# Side-chain replacements in a minibinder against a Dps family protein

The target was a Dps family protein from Peptostreptococcaceae.

Target sequence: MNKDLYSMINMLLWDLTVAQRNIQILHWNIKDSNFISIHEYLGQVYNALNNYIDMTAEQLRFQEEFPKGSLSDAIKNSKIPPISSSRNYSQKEVLCLAISNIIALRKAAYDIASFDNNNTEPNLISGFDEQISYYSKVLYFLRSSLLEDCN

Starting binder sequence: GETPAERAARIRKYRRMLTKAARNIPQTKAMIVALKAKKERIKADGGLSRGDRKKALKEVRNDIAGNKLLLKVLQTNQAKLKILLREALA

The two are predicted to dock like this:
Amino acid sequence: MNKDLYSMINMLLWDLTVAQRNIQILHWNIKDSNFISIHEYLGQVYNALNNYIDMTAEQLRFQEEFPKGSLSDAIKNSKIPPISSSRNYSQKEVLCLAISNIIALRKAAYDIASFDNNNTEPNLISGFDEQISYYSKVLYFLRSSLLEDCN
Amino acid sequence: GETPAERAARIRKYRRMLTKAARNIPQTKAMIVALKAKKERIKADGGLSRGDRKKALKEVRNDIAGNKLLLKVLQTNQAKLKILLREALA
């Protein structure tokens, strides 16, 4: 496997790992009148991210590479900061943190899907195109739900 | 506290957000209608394998559920903004 492609896929795996738990924490700790609806939607999101963690790691294994998939690897290397689980989050905080995390995931998947290595694997590209489409749907929900700009 | 200029900016923000809600609520309702029609087309598509149909139905059902959740959020936000705007204009 091309070393740059390996690094990009592993970066997405790290970012997914951190983002999945961040979204789950927001799902636990949202405090607002829209709690039920946003709680349920974030539940769908972190479950989907868990599936994308598995799919992303398996792309490396299909190429006979080992994913650097430990929690320690993710915390050390991800560009997404982990959030605190010991506080309530307002609706604005939840939406803005989730948007930031999903934007990072979509960019990482887009960079992989647009990588040119002279050997285009249809299953590789299709798997990351699926992620990109999903993140766009999530961003539509989150941005449409905002009462004010995130800054 | 709040200056007259700050109050005016807050009122403009609420009006802008209400305009967004007035557009997004009917768009979301229309999306739900379109997704329900898509669900029926998937059920009737004789060209899909049983596995492909099951996967497509799961996806469209999830999309319908997500848009229904969004509609509830948008409607609650609209109600809050109407109250906030009324109070800011008083």

All structures and binding outcomes described here were predicted computationally, and none was measured.

## 1. Thr76Gln + Lys82Arg

For the Thr76Gln + Lys82Arg variant, predicted affinity improved over the starting binder. On the binder's second helix, Gln76 lay against target Asn34, as threonine had, while position 82 made no lasting contact with either side chain. Farther away, salt bridges formed from binder Lys55 and Glu59 to target Glu130 and Lys137, respectively. These may have helped, but neither replacement could be credited alone. Both were carried forward, and this variant became the reference.

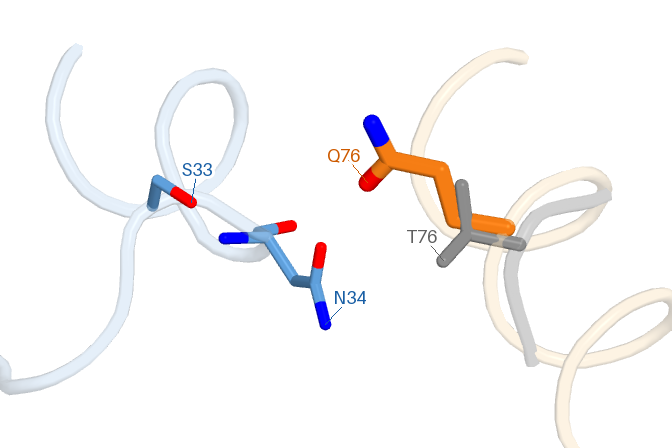
Thr76Gln beside target Ser33 and Asn34, with the old side chain gray, the new one orange and target residues blue. Dashes in these pictures mark polar contacts in a single prediction; the text follows the consensus of the predictions, so the two can differ.

## 2. Lys80Asp

Lys80Asp lowered predicted affinity relative to the reference. Late in the second helix, lysine had only grazed target Leu147, whereas aspartate hydrogen-bonded to target Ser33. The new bond may have been outweighed by placing a negative charge near target Asp32, with which Lys80 had paired in the starting design.

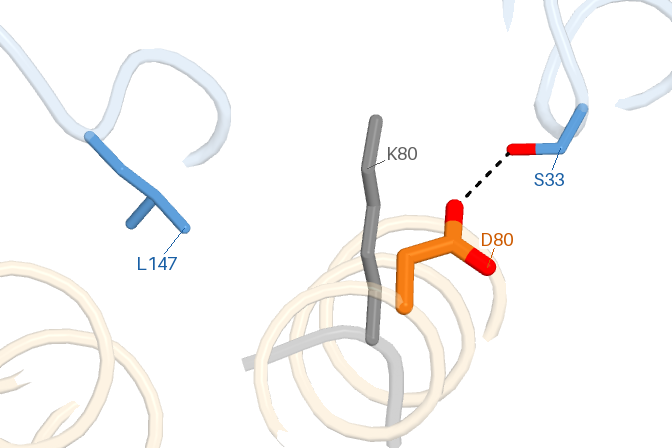
Lys80Asp with target Ser33 and Leu147.

## 3. Leu70Phe + Leu74Phe

The Leu70Phe + Leu74Phe variant showed a large loss in computed affinity. In the second helix, Leu70 had nestled against target Tyr140, Phe141 and Ser144; phenylalanine kept only Phe141 and reached Tyr41 instead. Position 74 still met target Ser144, but binder Leu69 lost target Phe141. The rings were probably too bulky for this surface, although their effects were not separated here.

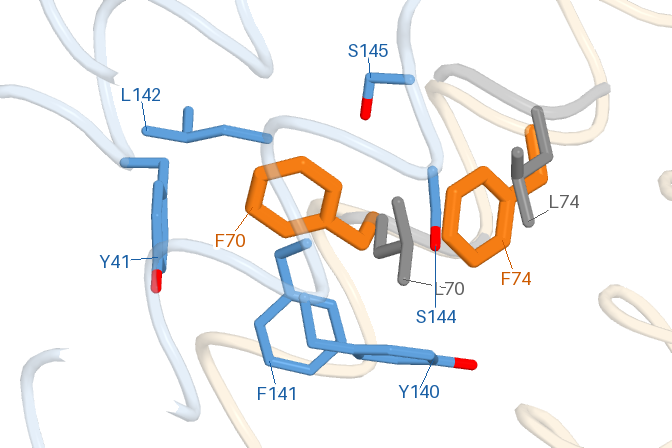
Leu70Phe and Leu74Phe with target Tyr41, Tyr140, Phe141 and Ser144.

## 4. Asn24Lys + Leu69Val

Asn24Lys + Leu69Val appeared inconsequential for predicted binding. On the first helix, Lys24 rested against target Ser144 and hydrogen-bonded to it, where asparagine had made only marginal contact. On the second, the shorter Val69 retained target Ser37 and Phe141 but gave up Glu40 and Tyr41. A gain may have offset a loss, and the reference was unchanged.

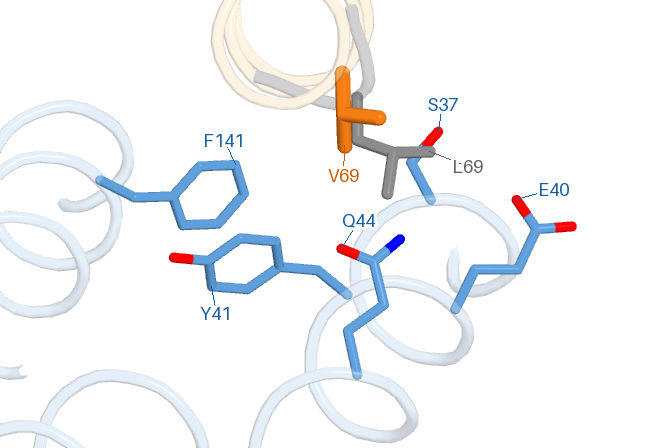
Leu69Val with target Ser37, Glu40, Tyr41 and Phe141.

## 5. Gly66Tyr + Lys80Tyr

With Gly66Tyr + Lys80Tyr, predicted affinity declined. Tyr66, in the second helix, lay against target Tyr41, Lys137 and Phe141 and bonded to the Lys137 backbone, where glycine had made little contact. Tyr80 settled against target Leu147. However, binder Leu70 lost target Ser144, and the salt bridges from binder Lys55 and Glu59 disappeared, suggesting that the added bulk disturbed existing interactions.

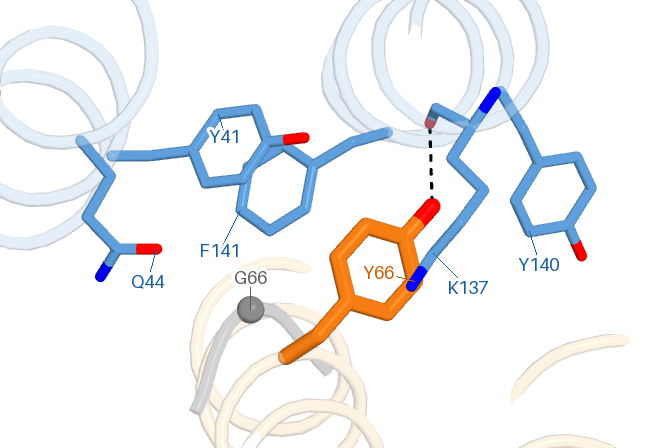
Gly66Tyr with target Tyr41, Lys137 and Phe141.

## 6. Leu81Ser

Leu81Ser maintained the modelled affinity. Near the end of the second helix, serine largely gave up the hydrophobic contact that leucine had made with target Leu147, while binder Lys13 and Lys20 gained contacts nearby. Leu81 thus seemed dispensable, but the replacement offered no advantage and was not retained.

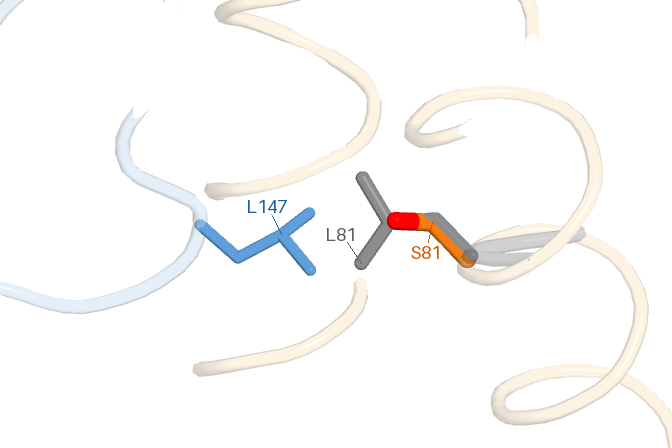
Leu81Ser beside target Leu147.

## 7. Lys72Gln + Asn77Ile

Variant Lys72Gln + Asn77Ile gave essentially no change in predicted affinity. In the second helix, position 72 remained at the fringe of target Ser37. Asn77 had bonded to the backbone of target Ser145 and contacted Leu147, whereas isoleucine leaned against target Gln91. The asparagine's hydrogen bond was apparently not essential, and the reference stood.

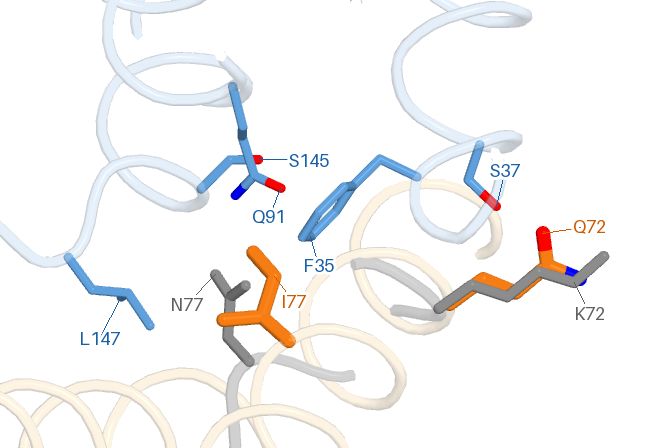
Asn77Ile and Lys72Gln with target Ser37, Gln91, Ser145 and Leu147.

## 8. Gly66Glu

Gly66Glu appeared strongly detrimental to predicted binding. Unlike glycine, glutamate lay against target Tyr41 and formed a salt bridge with target Lys137, but the bridges from binder Glu59 and Lys55 were lost. With binder Glu59 and Asp63 already nearby, a further acid may have competed for the same lysine while bringing charge against an aromatic surface.

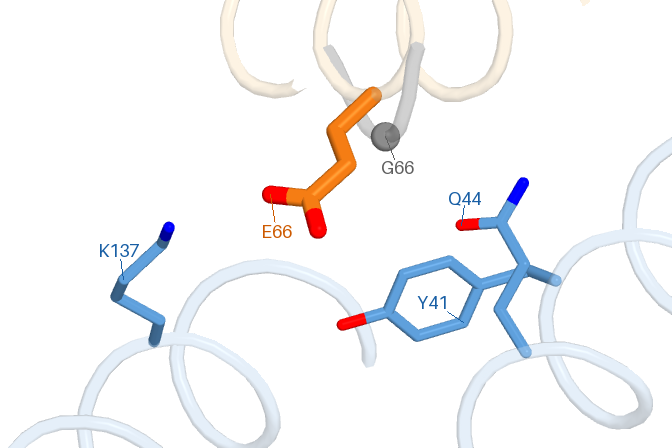
Gly66Glu with target Tyr41, Gln44 and Lys137.

## 9. Met17Val + Lys72Gln

For Met17Val + Lys72Gln, computed affinity held steady. Valine preserved methionine's contact from the first helix to target Leu147, suggesting that a smaller hydrophobic side chain sufficed. Gln72 now hydrogen-bonded to target Ser37, without evident benefit. Neither replacement was carried forward.

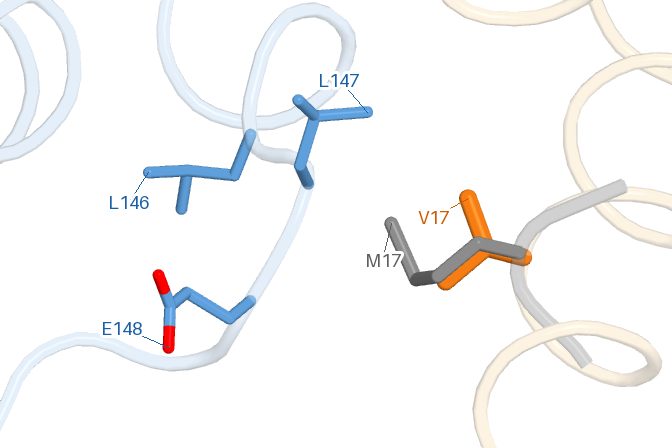
Met17Val with target Leu146, Leu147 and Glu148.

## 10. Asn77Ser

Asn77Ser raised predicted affinity. Serine gave up the bond to the target Ser145 backbone and only skimmed target Gln91 and Leu147. On the first helix, however, binder Met17 gained target Glu148, and binder Lys20 met target Leu147 and bonded to the Leu146 backbone. The smaller residue may have let this target loop settle more favorably, although similar contacts had arisen in unimproved variants. This variant became the reference.

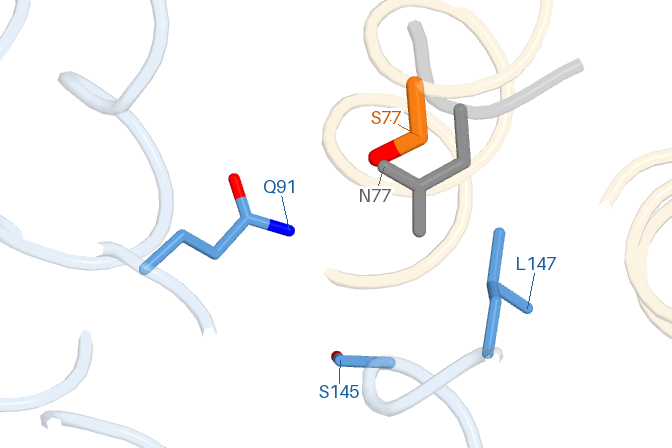
Asn77Ser with target Gln91, Ser145 and Leu147.

## 11. Leu69Phe + Leu70Asn

Against the new reference, Leu69Phe + Leu70Asn suffered a large predicted loss in affinity. Phe69 exchanged target Glu40 for Ile38, Leu142 and Ser145, broadening its contacts. Asn70 hydrogen-bonded to target Ser145 but abandoned leucine's packing against Phe141 and Ser144. Losing that nonpolar cover was a plausible cause, though crowding by Phe69 could not be excluded.

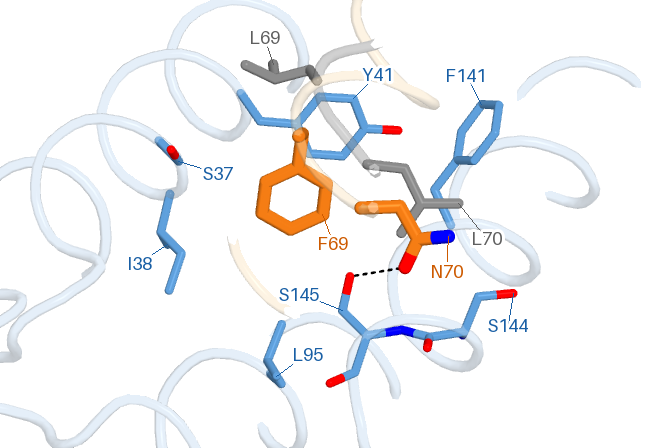
Leu69Phe and Leu70Asn with target Ser37, Ile38, Tyr41, Phe141, Ser144 and Ser145.

## 12. Leu74Arg

Leu74Arg proved highly unfavorable for modelled binding. Leucine had lightly contacted target Ser144, Ser145 and Leu147, and arginine only brushed Tyr140 and Ser144. The binder moved on the target, and its Met17 and Lys20 lost contacts with the target's Leu146–Glu148 loop. A long, charged side chain was probably hard to accommodate in the original arrangement.

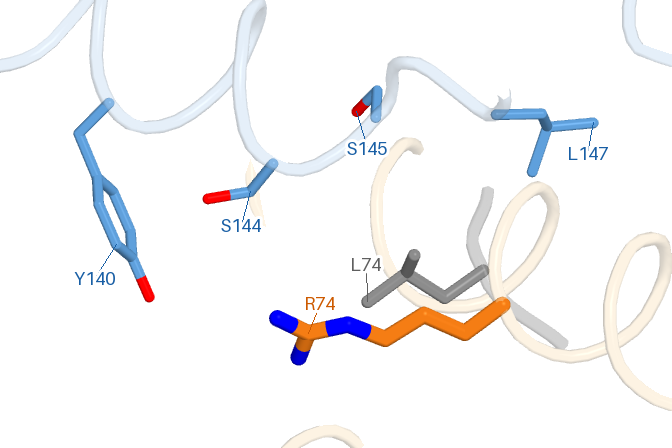
Leu74Arg with target Tyr140, Ser144, Ser145 and Leu147.

## 13. Lys13Leu + Gln76Arg

For Lys13Leu + Gln76Arg, predicted affinity fell sharply. Lys13, on the first helix, had been loosely associated with target Glu148, and Gln76 with target Asn34 and Ser37. Neither new side chain held a contact, and the binder adopted a different position. Such faint original contacts did not explain the size of the loss.

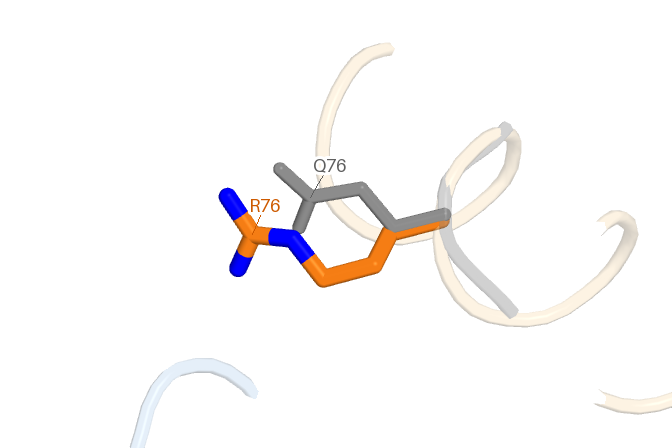
Gln76Arg, with the old binder superimposed on the new pose and no target residue near enough to be drawn.

## 14. Leu70Phe

Leu70Phe on its own greatly worsened computed affinity. The ring kept target Phe141 and Ser145 but exchanged Ser144 for Tyr41, while binder Leu69 lost target Glu40 and Phe141. Phenylalanine seemed to intrude on its neighbor's packing, which could also have accounted for the loss in variant 3.

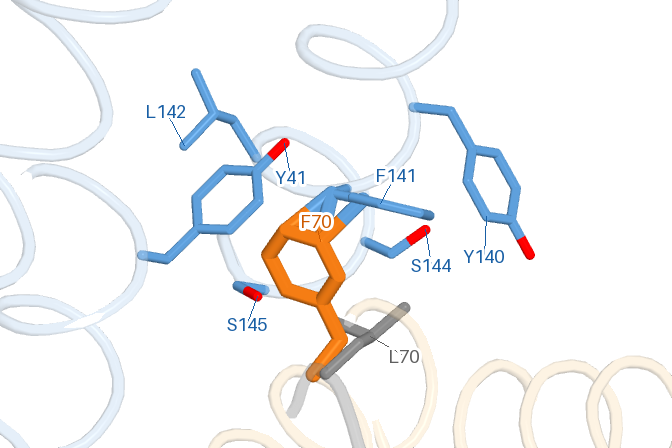
Leu70Phe with target Tyr41, Phe141, Ser144 and Ser145.

## 15. Leu70Ile

The Leu70Ile variant showed a loss in predicted affinity, though a smaller one than with phenylalanine. Isoleucine retained target Phe141 and Ser144 and traded Ser145 for Tyr140, but binder Leu69 again lost target Glu40 and Phe141. Because the two isomers differ in branching, shape appeared to matter here as well as hydrophobicity.

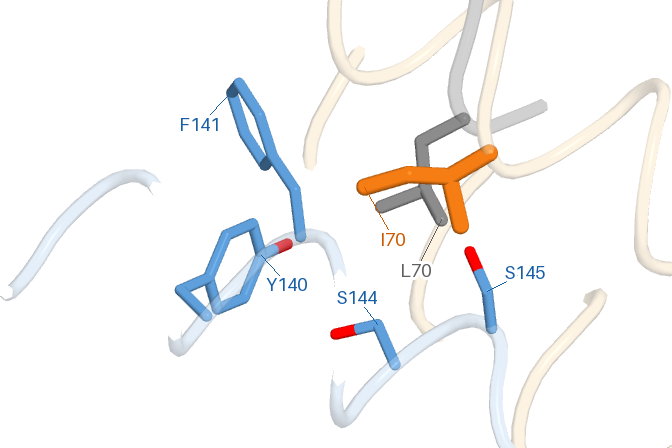
Leu70Ile with target Tyr140, Phe141, Ser144 and Ser145.

## 16. Asp63Tyr

Asp63Tyr appeared severely detrimental to predicted binding. From the second helix, aspartate had formed a salt bridge with target Lys137. Tyrosine still lay against that lysine and hydrogen-bonded to it, but a neutral hydroxyl was probably a poor substitute for the charge pair.

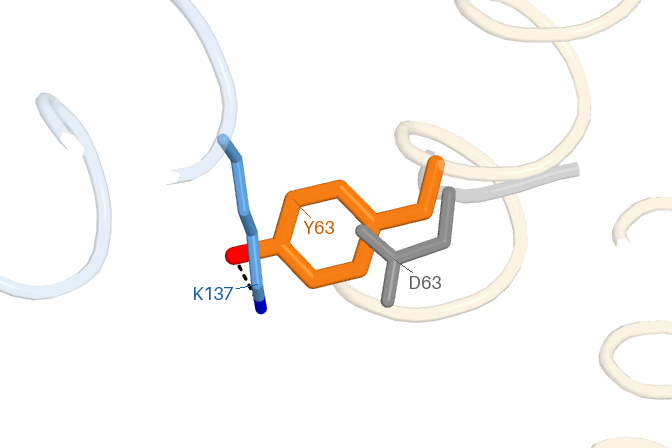
Asp63Tyr beside target Lys137.

## 17. Val33Ala + Lys80Gln

With Val33Ala + Lys80Gln, modelled affinity stayed about the same. Binder position 33, in the first helix, made no persistent target contact before or after. Gln80 replaced lysine's salt bridge to target Asp32 with a hydrogen bond to target Ser33. A neutral polar residue thus seemed acceptable where aspartate had been unfavorable. The reference was retained.

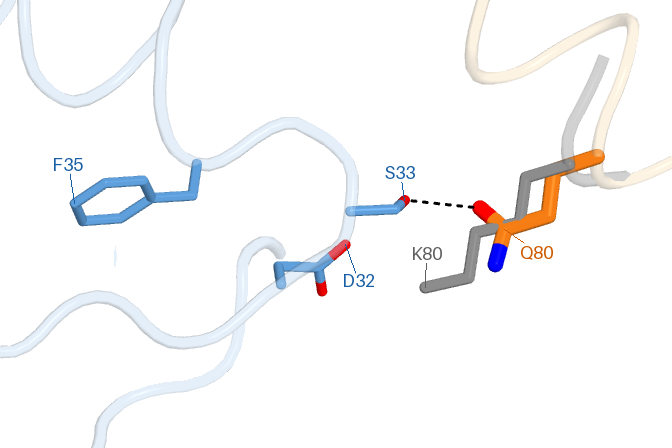
Lys80Gln with target Asp32, Ser33 and Phe35.

## 18. Gly66Asn

Gly66Asn improved predicted affinity. Glycine had scarcely reached target Phe141, whereas asparagine rested against target Tyr41 and hydrogen-bonded to target Gln44. Smaller than tyrosine and lacking glutamate's charge, it apparently filled the space without disrupting the salt bridges to target Lys137. The replacement was kept.

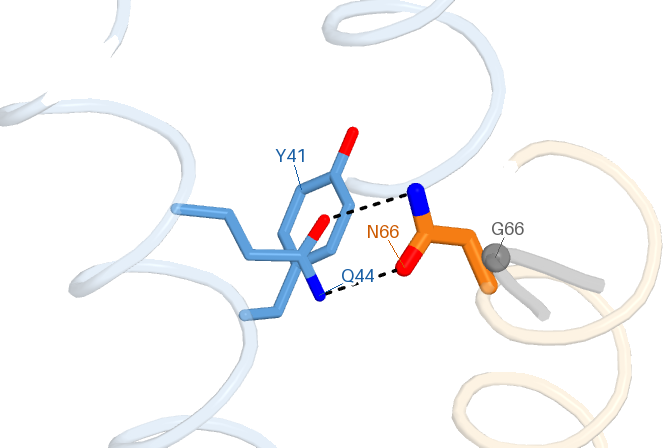
Gly66Asn with target Tyr41 and Gln44.

## What the predictions favored against this target

The best design was variant 18, carrying Gly66Asn + Thr76Gln + Asn77Ser + Lys82Arg. Its predicted binding was far better than that of the starting binder, and its interface was modelled with confidence.

Final binder sequence: GETPAERAARIRKYRRMLTKAARNIPQTKAMIVALKAKKERIKADGGLSRGDRKKALKEVRNDIANNKLLLKVLQQSQAKLRILLREALA

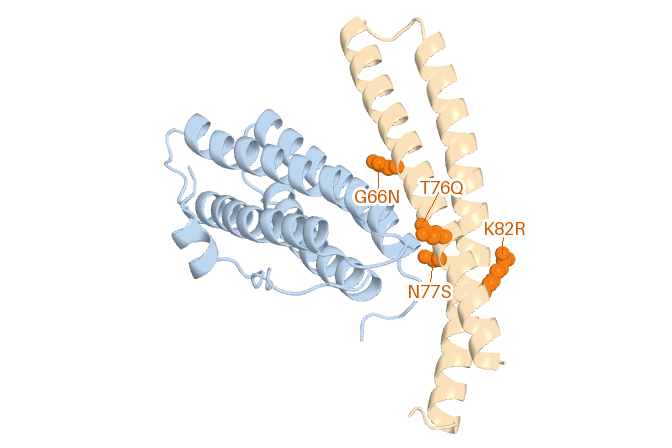
The final complex, with the target pale blue, the binder pale orange and side chains that differ from the start as orange spheres.

The binder's second helix carried most of the interface. At its center, the predictions favored leucine at position 70, against target Phe141, Ser144 and Ser145, beside Leu69, which covered target Tyr41 and Phe141. On one side, they favored a compact, neutral amide at 66, reaching target Gln44, and acids at 59 and 63, paired with target Lys137. On the other, binder Val73, Gln76 and the small polar Ser77 gathered around target Asn34, while position 80 accepted lysine or glutamine near target Asp32 and Ser33.

The first helix held the target's Arg143–Glu148 stretch through backbone hydrogen bonds from binder Lys20 and Asn24 and nonpolar contacts from binder Met17 and Ala21. Smaller side chains seemed tolerable at binder positions 17, 69 and 81.

The predictions disfavored phenylalanine or isoleucine at binder position 70, arginine at 74, tyrosine at 63, and additional acids at 66 or 80. Overall, they favored modest side chains that preserved the leucine packing and existing charge pairs over larger ones that added contacts at their neighbors' expense.